# Mutating a minibinder against ribosomal protein bS6

The surface covered by this 91-residue minibinder was a face of the β-sheet of bS6, a protein of the bacterial small ribosomal subunit, together with neighboring loops and part of a helix. Hydrophobic and aromatic side chains lay there among charged ones.

Target sequence: MRKYEGMIIIDPKLEEEKIKEKIEDVKKIIEKKGKIEKIDEWGKRQLAYPIKKREEGYYLVIEFEADGSVIQDLRKHMDIGTDYLRYMFIRR

Starting binder sequence: GEPLYRLPGTKLEFSRRSIMQILAPGSPKKGESVIMDKEAIDKMTPEELKIRVLKGIELLLKQGLLDKDYKKEDFENVSAENIRKFFKSIL

The two are predicted to dock like this:
């Protein structure tokens, strides 16, 4: 079990309901093998450079404790399709 | 309030959230690790450390999260090791 802080950027052009669905998908994956400590929706922010022609992203920061295998589960989910623009995890 | 982290050798202070954005590569490089930890920061070259701080400051200005009175002189002599220590402070 390790502590992680994930920064996940969701396509800002998705409807609000769809963004909430994408957040819930991430939460469910983490909760299967770990424990969420904090969720912080930063909202729409400009990107450092365009990703998939988006100049903004919907930023989600989530603090959780899990086995490292959950990172692979999250990558597998978020790499499907185009709804997640980017993600990075800080490992403590 | 949220704690602030000073870039050593300067008067610049950043929130944890701002440092996270600086550390996020935002890069589309193939095969790049998505996990940032102390080991990953230790492997960064002095050039990479300085480029990340520069690009991160530009991002924060763009987002309105850093004072427009920021000047290049405020960090131009910061050593790479001070930058590395700064990045590790949130880990």
């Amino acid at each position: 079990m390790r502590k992680y802080e994930g920064m996940i950027i969701i396509d800002p052009k998705l409807e609000e309901e769809k963004i909430k669905e994408k957040i819930e998908d991430v939460k469910k994956i983490i909760e299967k093998k770990g424990k969420i400590e904090k969720i912080d929706e930063w909202g729409k922010r400009q990107l450092a450079y365009p990703i998939k022609k988006r100049e903004e992203g919907y930023y989600l920061v989530i603090e959780f404790e899990a086995d490292g295998s959950v990172i692979q589960d999250l990558r597998k989910h978020m790499d499907i399709g185009t709804d997640y623009l980017r993600y990075m995890f800080i490992r403590r | 309030g949220e704690p602030l982290y000073r870039l050593p050798g300067t008067k610049l202070e950043f929130s944890r959230r701002s440092i996270m954005q600086i550390l996020a590569p935002g890069s589309p490089k193939k095969g790049e690790s998505v996990i940032m930890d102390k080991e990953a920061i230790d492997k960064m070259t002095p050039e990479e450390l300085k480029i990340r701080v520069l690009k991160g400051i530009e991002l924060l200005l763009k987002q309105g999260l850093l004072d427009k009175d920021y000047k290049k002189e405020d960090f131009e002599n910061v050593s790479a090791e001070n930058i590395r220590k700064f990045f590790k402070s949130i880990l």

All structures and binding effects described here were predicted by computation, and none was measured in a laboratory.

In the starting design, the binder's first helix lay across the sheet, binder residues 34 to 37 ran alongside the target strand bearing Phe89 and Arg91, and the third helix met target residues 45 to 48. Each round mutated the baseline, meaning the best binder so far, and was judged against it. Residues below belong to the binder unless assigned to the target.

## Round 1: proline 28 to valine, isoleucine 35 to tryptophan

This pair was predicted to be strongly deleterious. Both residues sat in loops, Pro28 against target Tyr49 and Ile35 against target Ile71 and Arg91. The variant could not be placed reliably. Tryptophan may have been too bulky, but its effect could not be separated from the loss of proline.

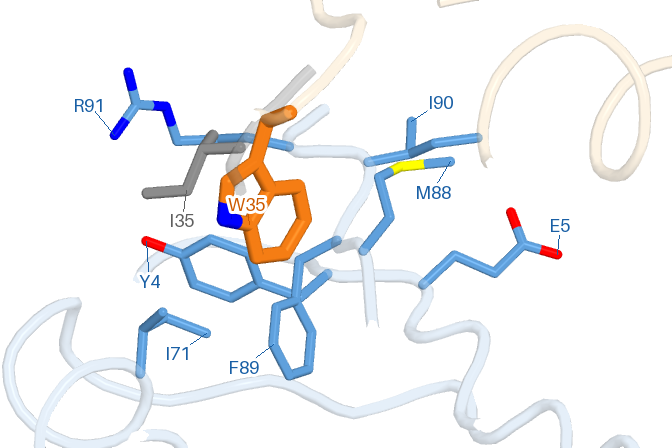
Isoleucine 35 (gray) to tryptophan (orange), overlaid on the earlier pose, with target residues including Ile71 and Arg91 in blue. Throughout, dashed lines are the polar contacts of just the one model drawn; a bond that most other predictions lack is treated as absent in the text.

## Round 2: valine 34 to glutamate, isoleucine 35 to serine

Predicted binding was much weaker, and no dependable pose emerged. Val34 had rested against target Arg75 and Tyr87 while hydrogen bonding, backbone to backbone, with target Phe89. Making both it and Ile35 polar probably removed nonpolar packing that supported this backbone pairing.

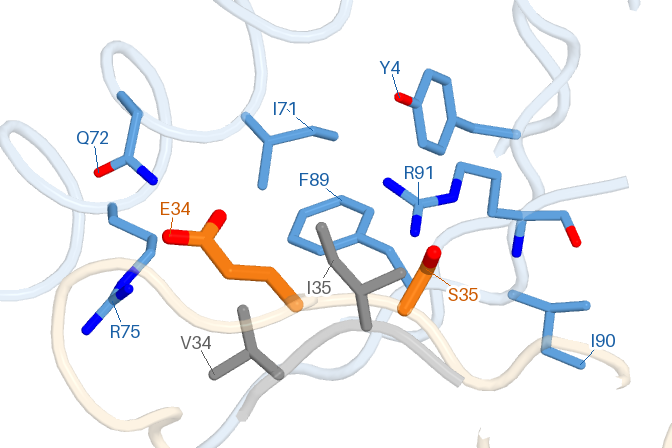
Valine 34 to glutamate and isoleucine 35 to serine, overlaid on the earlier pose beside target Ile71, Arg75 and Phe89.

## Round 3: proline 25 to lysine, proline 28 to valine

The calculation strongly disfavored these mutations. Pro25, in the first helix, had touched target Arg86 and Met88. A lysine there might be repelled by the arginine, and losing two prolines might loosen the chain, but the variant's placement was too uncertain to confirm either idea.

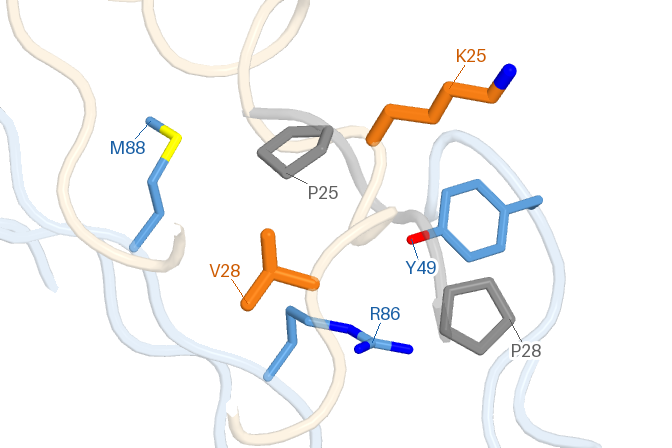
Proline 25 to lysine and proline 28 to valine, with target Tyr49, Arg86 and Met88.

## Round 4: proline 25 to threonine, isoleucine 51 to glutamate

Predicted affinity rose, and this variant became the baseline. Thr25 lay against target Tyr59, whereas proline had met target Arg86 and Met88. In the third helix, Ile51 had made no lasting contact, but Glu51 touched target Tyr49 and hydrogen bonded to it, a natural pairing for a carboxylate and a tyrosine.

Met20 and Gln21 also gained packing against target Met7, while losing target Val61 and Trp42, respectively. Either mutation could have supplied the benefit.

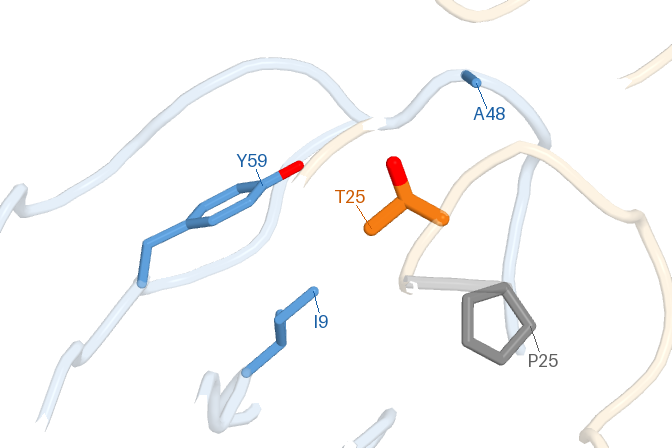
Proline 25 to threonine, with the old binder overlaid on the new pose near target Ile9, Ala48 and Tyr59.

## Round 5: valine 34 to proline, glutamate 73 to serine

The variant was predicted to bind better, so both mutations were carried forward. Pro34 lost valine's contact with target Ile71 but kept target Arg75, Tyr87 and Phe89, including the backbone hydrogen bond. Its ring may have held the loop in a shape suited to pairing. Loop position 73 had no persistent target contact before or after, although an indirect contribution remained possible.

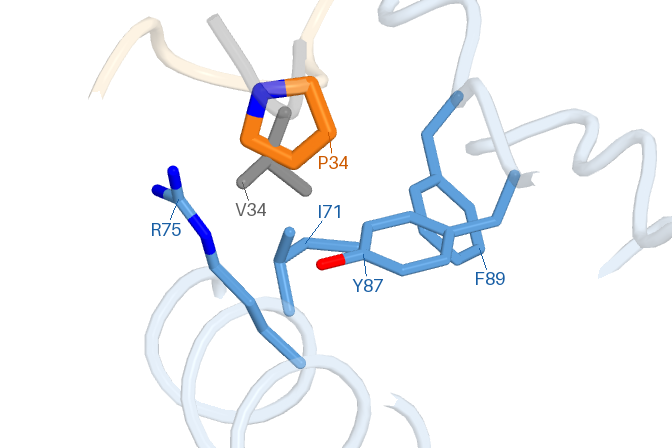
Valine 34 to proline, with target Ile71, Arg75, Tyr87 and Phe89.

## Round 6: isoleucine 35 to glutamate, methionine 36 to isoleucine

Predicted affinity fell. Glu35 still touched target Ile71 and added a hydrogen bond to target Tyr4 and a salt bridge to target Arg91. Ile36 preserved methionine's backbone bonds and packing against target Met88, but lost target Ile90. The new polar contacts may not have repaid the cost of stripping water from a carboxylate beside a hydrophobic residue.

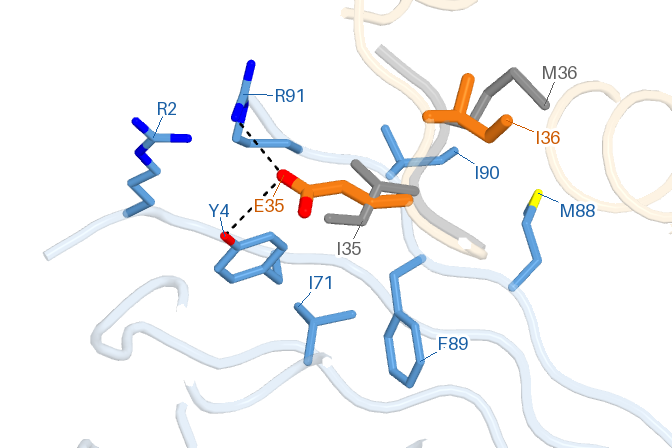
Isoleucine 35 to glutamate and methionine 36 to isoleucine, with target Tyr4, Ile71, Met88, Ile90 and Arg91.

## Round 7: proline 34 to tyrosine, methionine 36 to threonine

This combination was predicted to bind far worse. The original residues had provided backbone bonds to target Phe89 and Arg91, with Met36 covering target Met88 and Ile90. No trustworthy pose was found. Losing proline's rigidity while making position 36 smaller and more polar plausibly undermined the pairing.

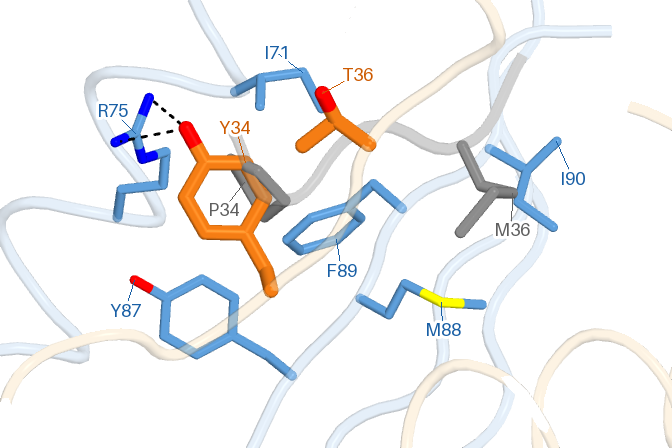
Proline 34 to tyrosine and methionine 36 to threonine, with target Tyr87, Met88, Phe89 and Ile90.

## Round 8: threonine 25 to leucine, methionine 36 to isoleucine

Together these were predicted to be roughly neutral, and the baseline stood. Thr25 had packed against target Ala48, whereas the larger leucine only grazed target Ala48, Tyr49 and Arg86. Ile36 again kept the backbone bonds without reaching target Ile90. A new hydrogen bond from Lys62 to the backbone of target Leu47 may have offset the losses.

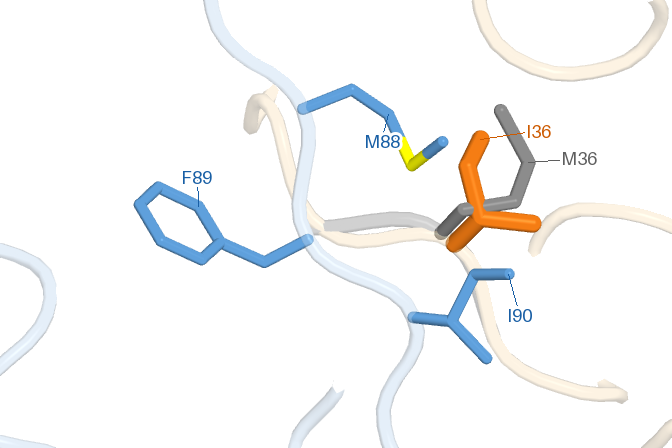
Methionine 36 to isoleucine, with target Met88, Phe89 and Ile90.

## Round 9: serine 33 to proline, methionine 36 to isoleucine

The calculation disfavored this pair. Ser33, in the loop, had brushed target Arg75, and proline made no stable contact. Ile36 retained target Met88 and Phe89 but lost both the packing against target Ile90 and the backbone bond to target Arg91. Consecutive prolines at 33 and 34 may have distorted the segment.

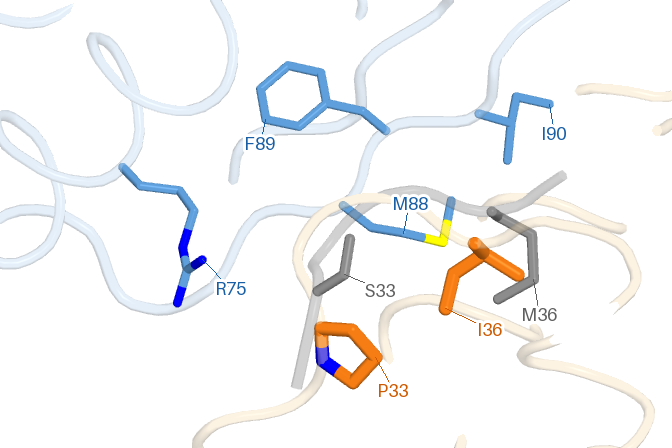
Serine 33 to proline and methionine 36 to isoleucine, with target Arg75, Met88, Phe89 and Ile90.

## Round 10: arginine 17 to leucine, glycine 26 to glutamine

Predicted binding was weaker. From the first helix, Arg17 had formed salt bridges with target Glu5, Asp40 and Glu63. Uncharged leucine kept only the packing against target Trp42. In the following loop, Gln26 retained glycine's backbone hydrogen bond to target Arg86 but lost the one to target Tyr49. Either loss could have mattered.

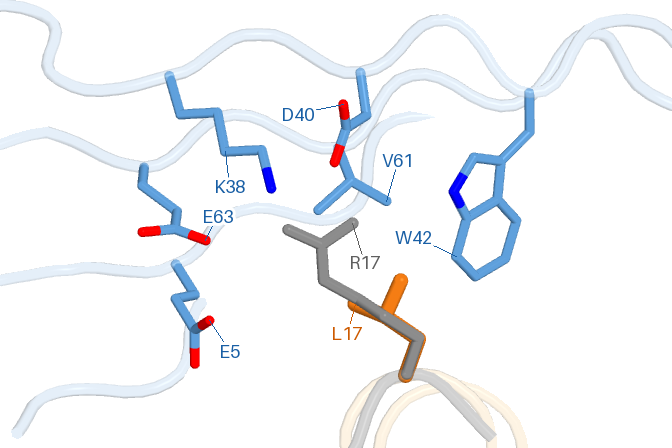
Arginine 17 to leucine, with target Glu5, Asp40, Trp42 and Glu63.

## Round 11: serine 27 to asparagine, methionine 36 to isoleucine

These mutations were predicted to be beneficial and entered the baseline. This time Ile36 matched methionine, covering hydrophobic target Met88 and Ile90 and keeping both backbone bonds. In the loop, Ser27 had lightly touched target Tyr49 and Arg86, and Asn27 brushed only the tyrosine.

The contacts did not explain the gain. Ile36 had now appeared in deleterious, neutral and beneficial pairs, suggesting that its partner mutation mattered.

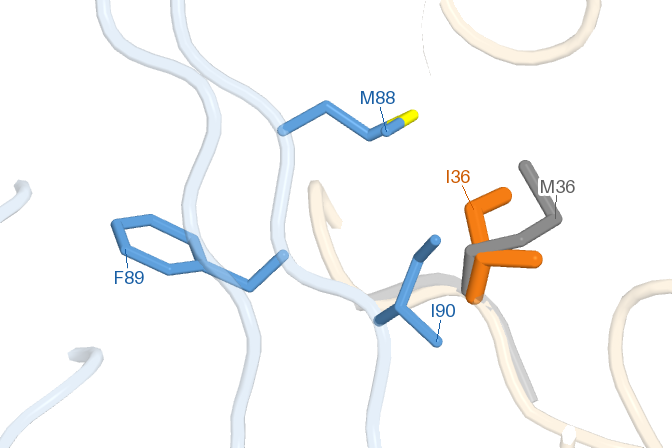
Methionine 36 to isoleucine, beside target Met88, Phe89 and Ile90.

## Round 12: isoleucine 35 to asparagine, leucine 65 to arginine

Predicted affinity fell sharply, and the variant had no reliable placement. Asparagine replaced the nonpolar side chain that had met target Ile71 and Arg91. Leu65, in a loop, had skimmed target Arg45, so arginine there could have introduced charge repulsion as well.

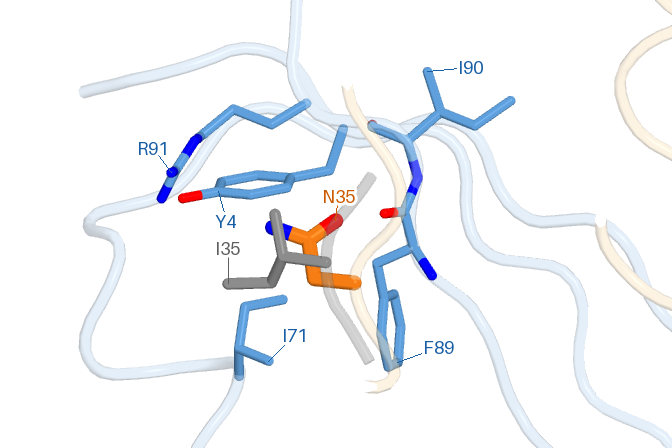
Isoleucine 35 to asparagine, overlaid on the earlier pose near target Tyr4, Ile71 and Arg91.

## Round 13: proline 34 to valine, isoleucine 35 to glutamate

The variant was predicted to bind much worse. Val34 kept target Tyr87 and the backbone bond but lost proline's packing against target Arg75 and Phe89. Glu35 touched target Ile71 while losing target Arg91, with no salt bridge this time. The result agreed with rounds 5 and 6 in suggesting that proline and isoleucine suited these positions.

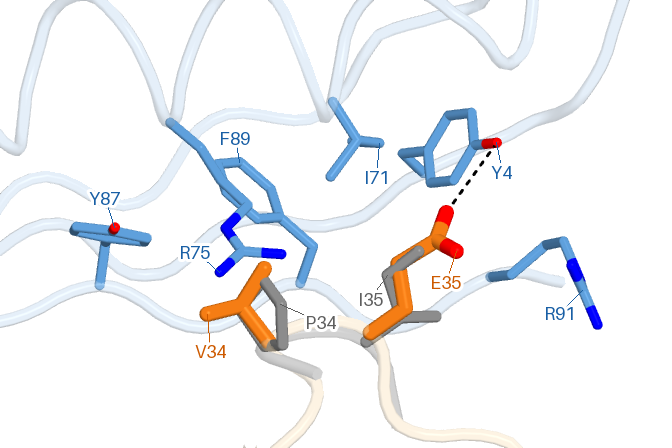
Proline 34 to valine and isoleucine 35 to glutamate, with target Ile71, Arg75, Tyr87 and Arg91.

## Round 14: asparagine 27 to serine, isoleucine 35 to asparagine

Predicted binding was essentially unchanged, and the baseline was retained. The binder shifted, with Asn35 meeting target Tyr87 in place of target Ile71 and Arg91. Where Asn27 had made only glancing contact, Ser27 hydrogen bonded to target Arg86 and the backbones of target Pro50 and Lys52. Arg17 gained a salt bridge to target Glu5. This rearrangement may have compensated for losing Ile35.

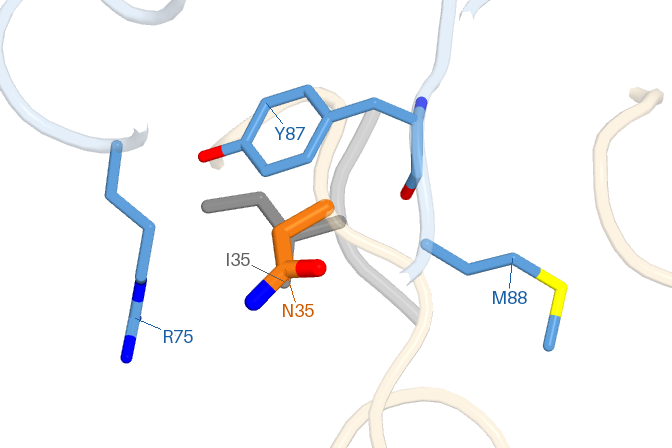
Isoleucine 35 to asparagine, with the old binder overlaid on the new pose near target Arg75, Tyr87 and Met88.

## Round 15: serine 33 to proline, leucine 65 to arginine

This pair was heavily disfavored by the calculation. Pro33, like serine, scarcely reached target Arg75. Arg65 pressed against target Arg45, which leucine had only brushed, bringing like charges together. Repulsion would also fit round 12, but Pro33 had appeared in a disfavored pair too, so neither could take sole blame.

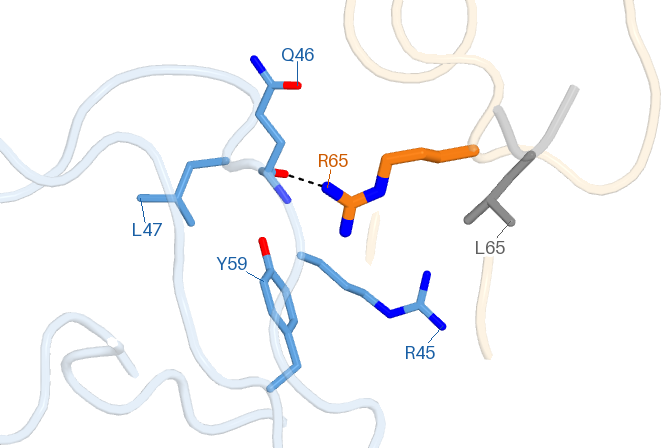
Leucine 65 to arginine, with target Arg45, Gln46, Leu47 and Tyr59.

## Round 16: glutamine 21 to tryptophan, aspartate 37 to arginine

A large drop in predicted affinity followed. Gln21, in the first helix, had fitted against target Met7 and Trp42, and loop residue Asp37 had formed a salt bridge with target Arg91. Crowding by tryptophan and repulsion from the reversed charge were both plausible, though no credible pose was available to check them.

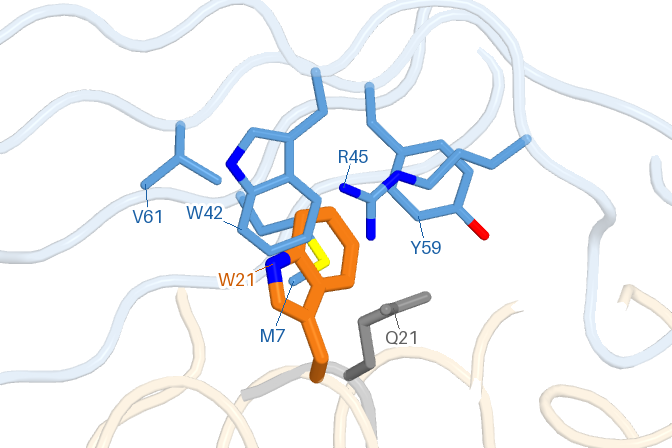
Glutamine 21 to tryptophan, overlaid on the earlier pose near target Met7, Trp42 and Tyr59.

## Round 17: glutamine 21 to glutamate, lysine 68 to histidine

The mutations were predicted to be deleterious. Glu21 formed a salt bridge with target Arg45 but gave up glutamine's packing against target Met7 and Trp42, apparently a poor exchange. Neither residue at loop position 68 engaged the target consistently, so any effect there was probably indirect.

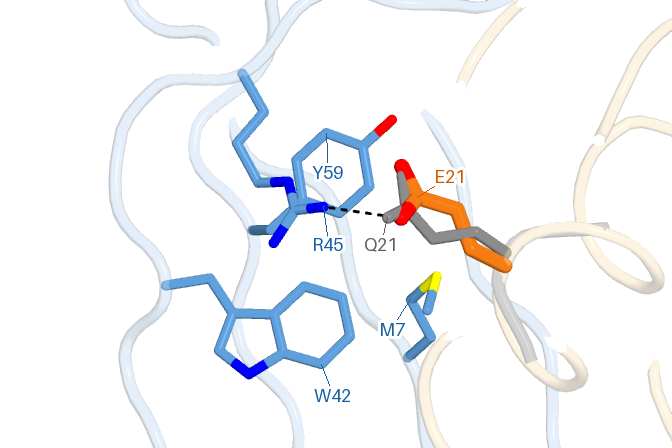
Glutamine 21 to glutamate, with target Met7, Trp42, Arg45 and Tyr59.

## Round 18: arginine 17 to valine, leucine 65 to tyrosine

This variant was predicted to bind worse. Val17 still touched target Trp42 but lost arginine's salt bridge to target Asp40. Tyr65 replaced leucine's faint contact with packing and a hydrogen bond to target Arg45. As in round 10, a purely hydrophobic residue seemed an inadequate substitute for Arg17.

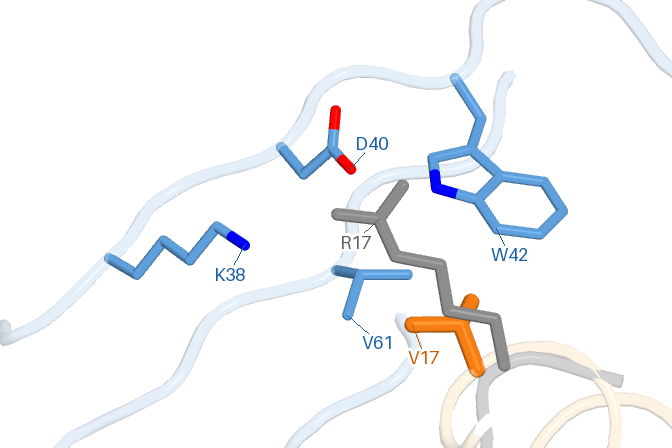
Arginine 17 to valine, with target Lys38, Asp40, Trp42 and Val61.

## Round 19: glutamine 21 to asparagine, asparagine 27 to tyrosine

Predicted binding weakened. Asn21, one methylene shorter than glutamine, kept target Trp42 but no longer reached target Met7. Tyr27 exchanged a light touch on target Tyr49 for equally slight contacts with target Arg86 and Tyr87, while neighboring Gly26 lost its hydrogen bonds to target Tyr49 and Arg86. Shorter reach and a disturbed loop could each have contributed.

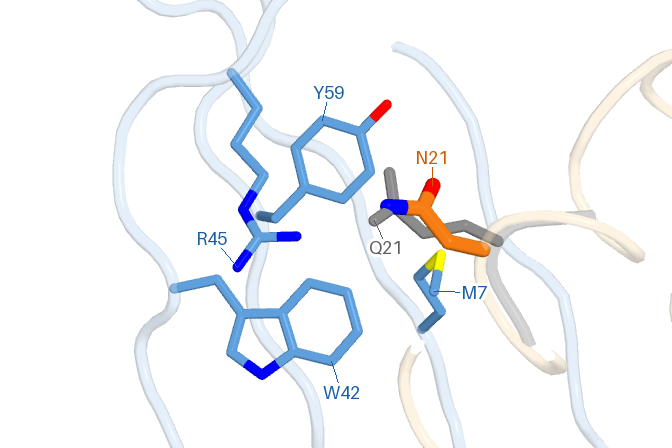
Glutamine 21 to asparagine, with target Met7, Trp42, Arg45 and Tyr59.

## What bS6 asked of a binder

The best design was the baseline established in round 11, predicted to bind far better than the start. It carried Thr25, Asn27, Pro34, Ile36, Glu51 and Ser73, although Glu51 was no longer among its steady target contacts.

Final binder sequence: GEPLYRLPGTKLEFSRRSIMQILATGNPKKGESPIIDKEAIDKMTPEELKERVLKGIELLLKQGLLDKDYKKSDFENVSAENIRKFFKSIL

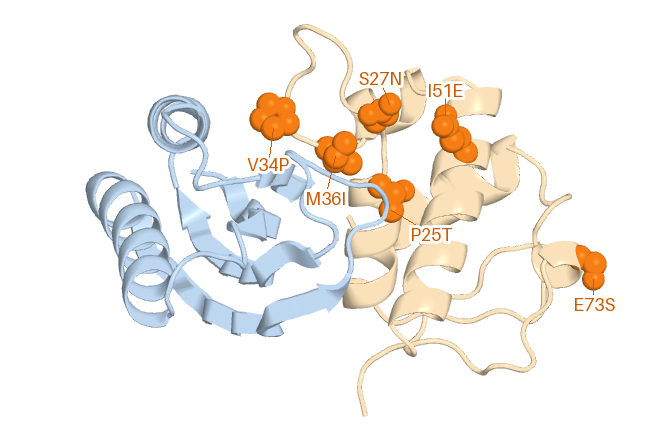
The final complex, with the target pale blue, the binder pale orange and side chains that differ from the start as orange spheres.

The predictions favored a nonpolar segment at positions 34 to 36 whose backbone paired with target Phe89 and Arg91. Proline suited 34, isoleucine at 35 covered target Ile71, and isoleucine or methionine at 36 covered target Met88 and Ile90. An acidic residue at 37 complemented target Arg91.

On the first helix, the favored design paired Arg16 and Arg17 with target Glu5 and Asp40, laid Met20 against target Met7 and Ile90, and used a neutral glutamine at 21 to span target Met7 and Trp42. Thr25 met target Ala48, and the Gly26 backbone bonded to target Tyr49 and Arg86. From the third helix, hydrophobic Leu59 covered target Leu47 and Ala48, while polar Lys62 and Gln63 bonded to the nearby target backbone.

Because mutations came in pairs, the cautions remained inferences. The predictions disfavored variants with large aromatics at 21, 34 or 35, glutamate or asparagine at 21, aliphatic residues at 17, proline at 33, or positive charge at 37 or 65 facing target arginines. Polar residues at 35 were tolerated only once, when the binder shifted and found other contacts.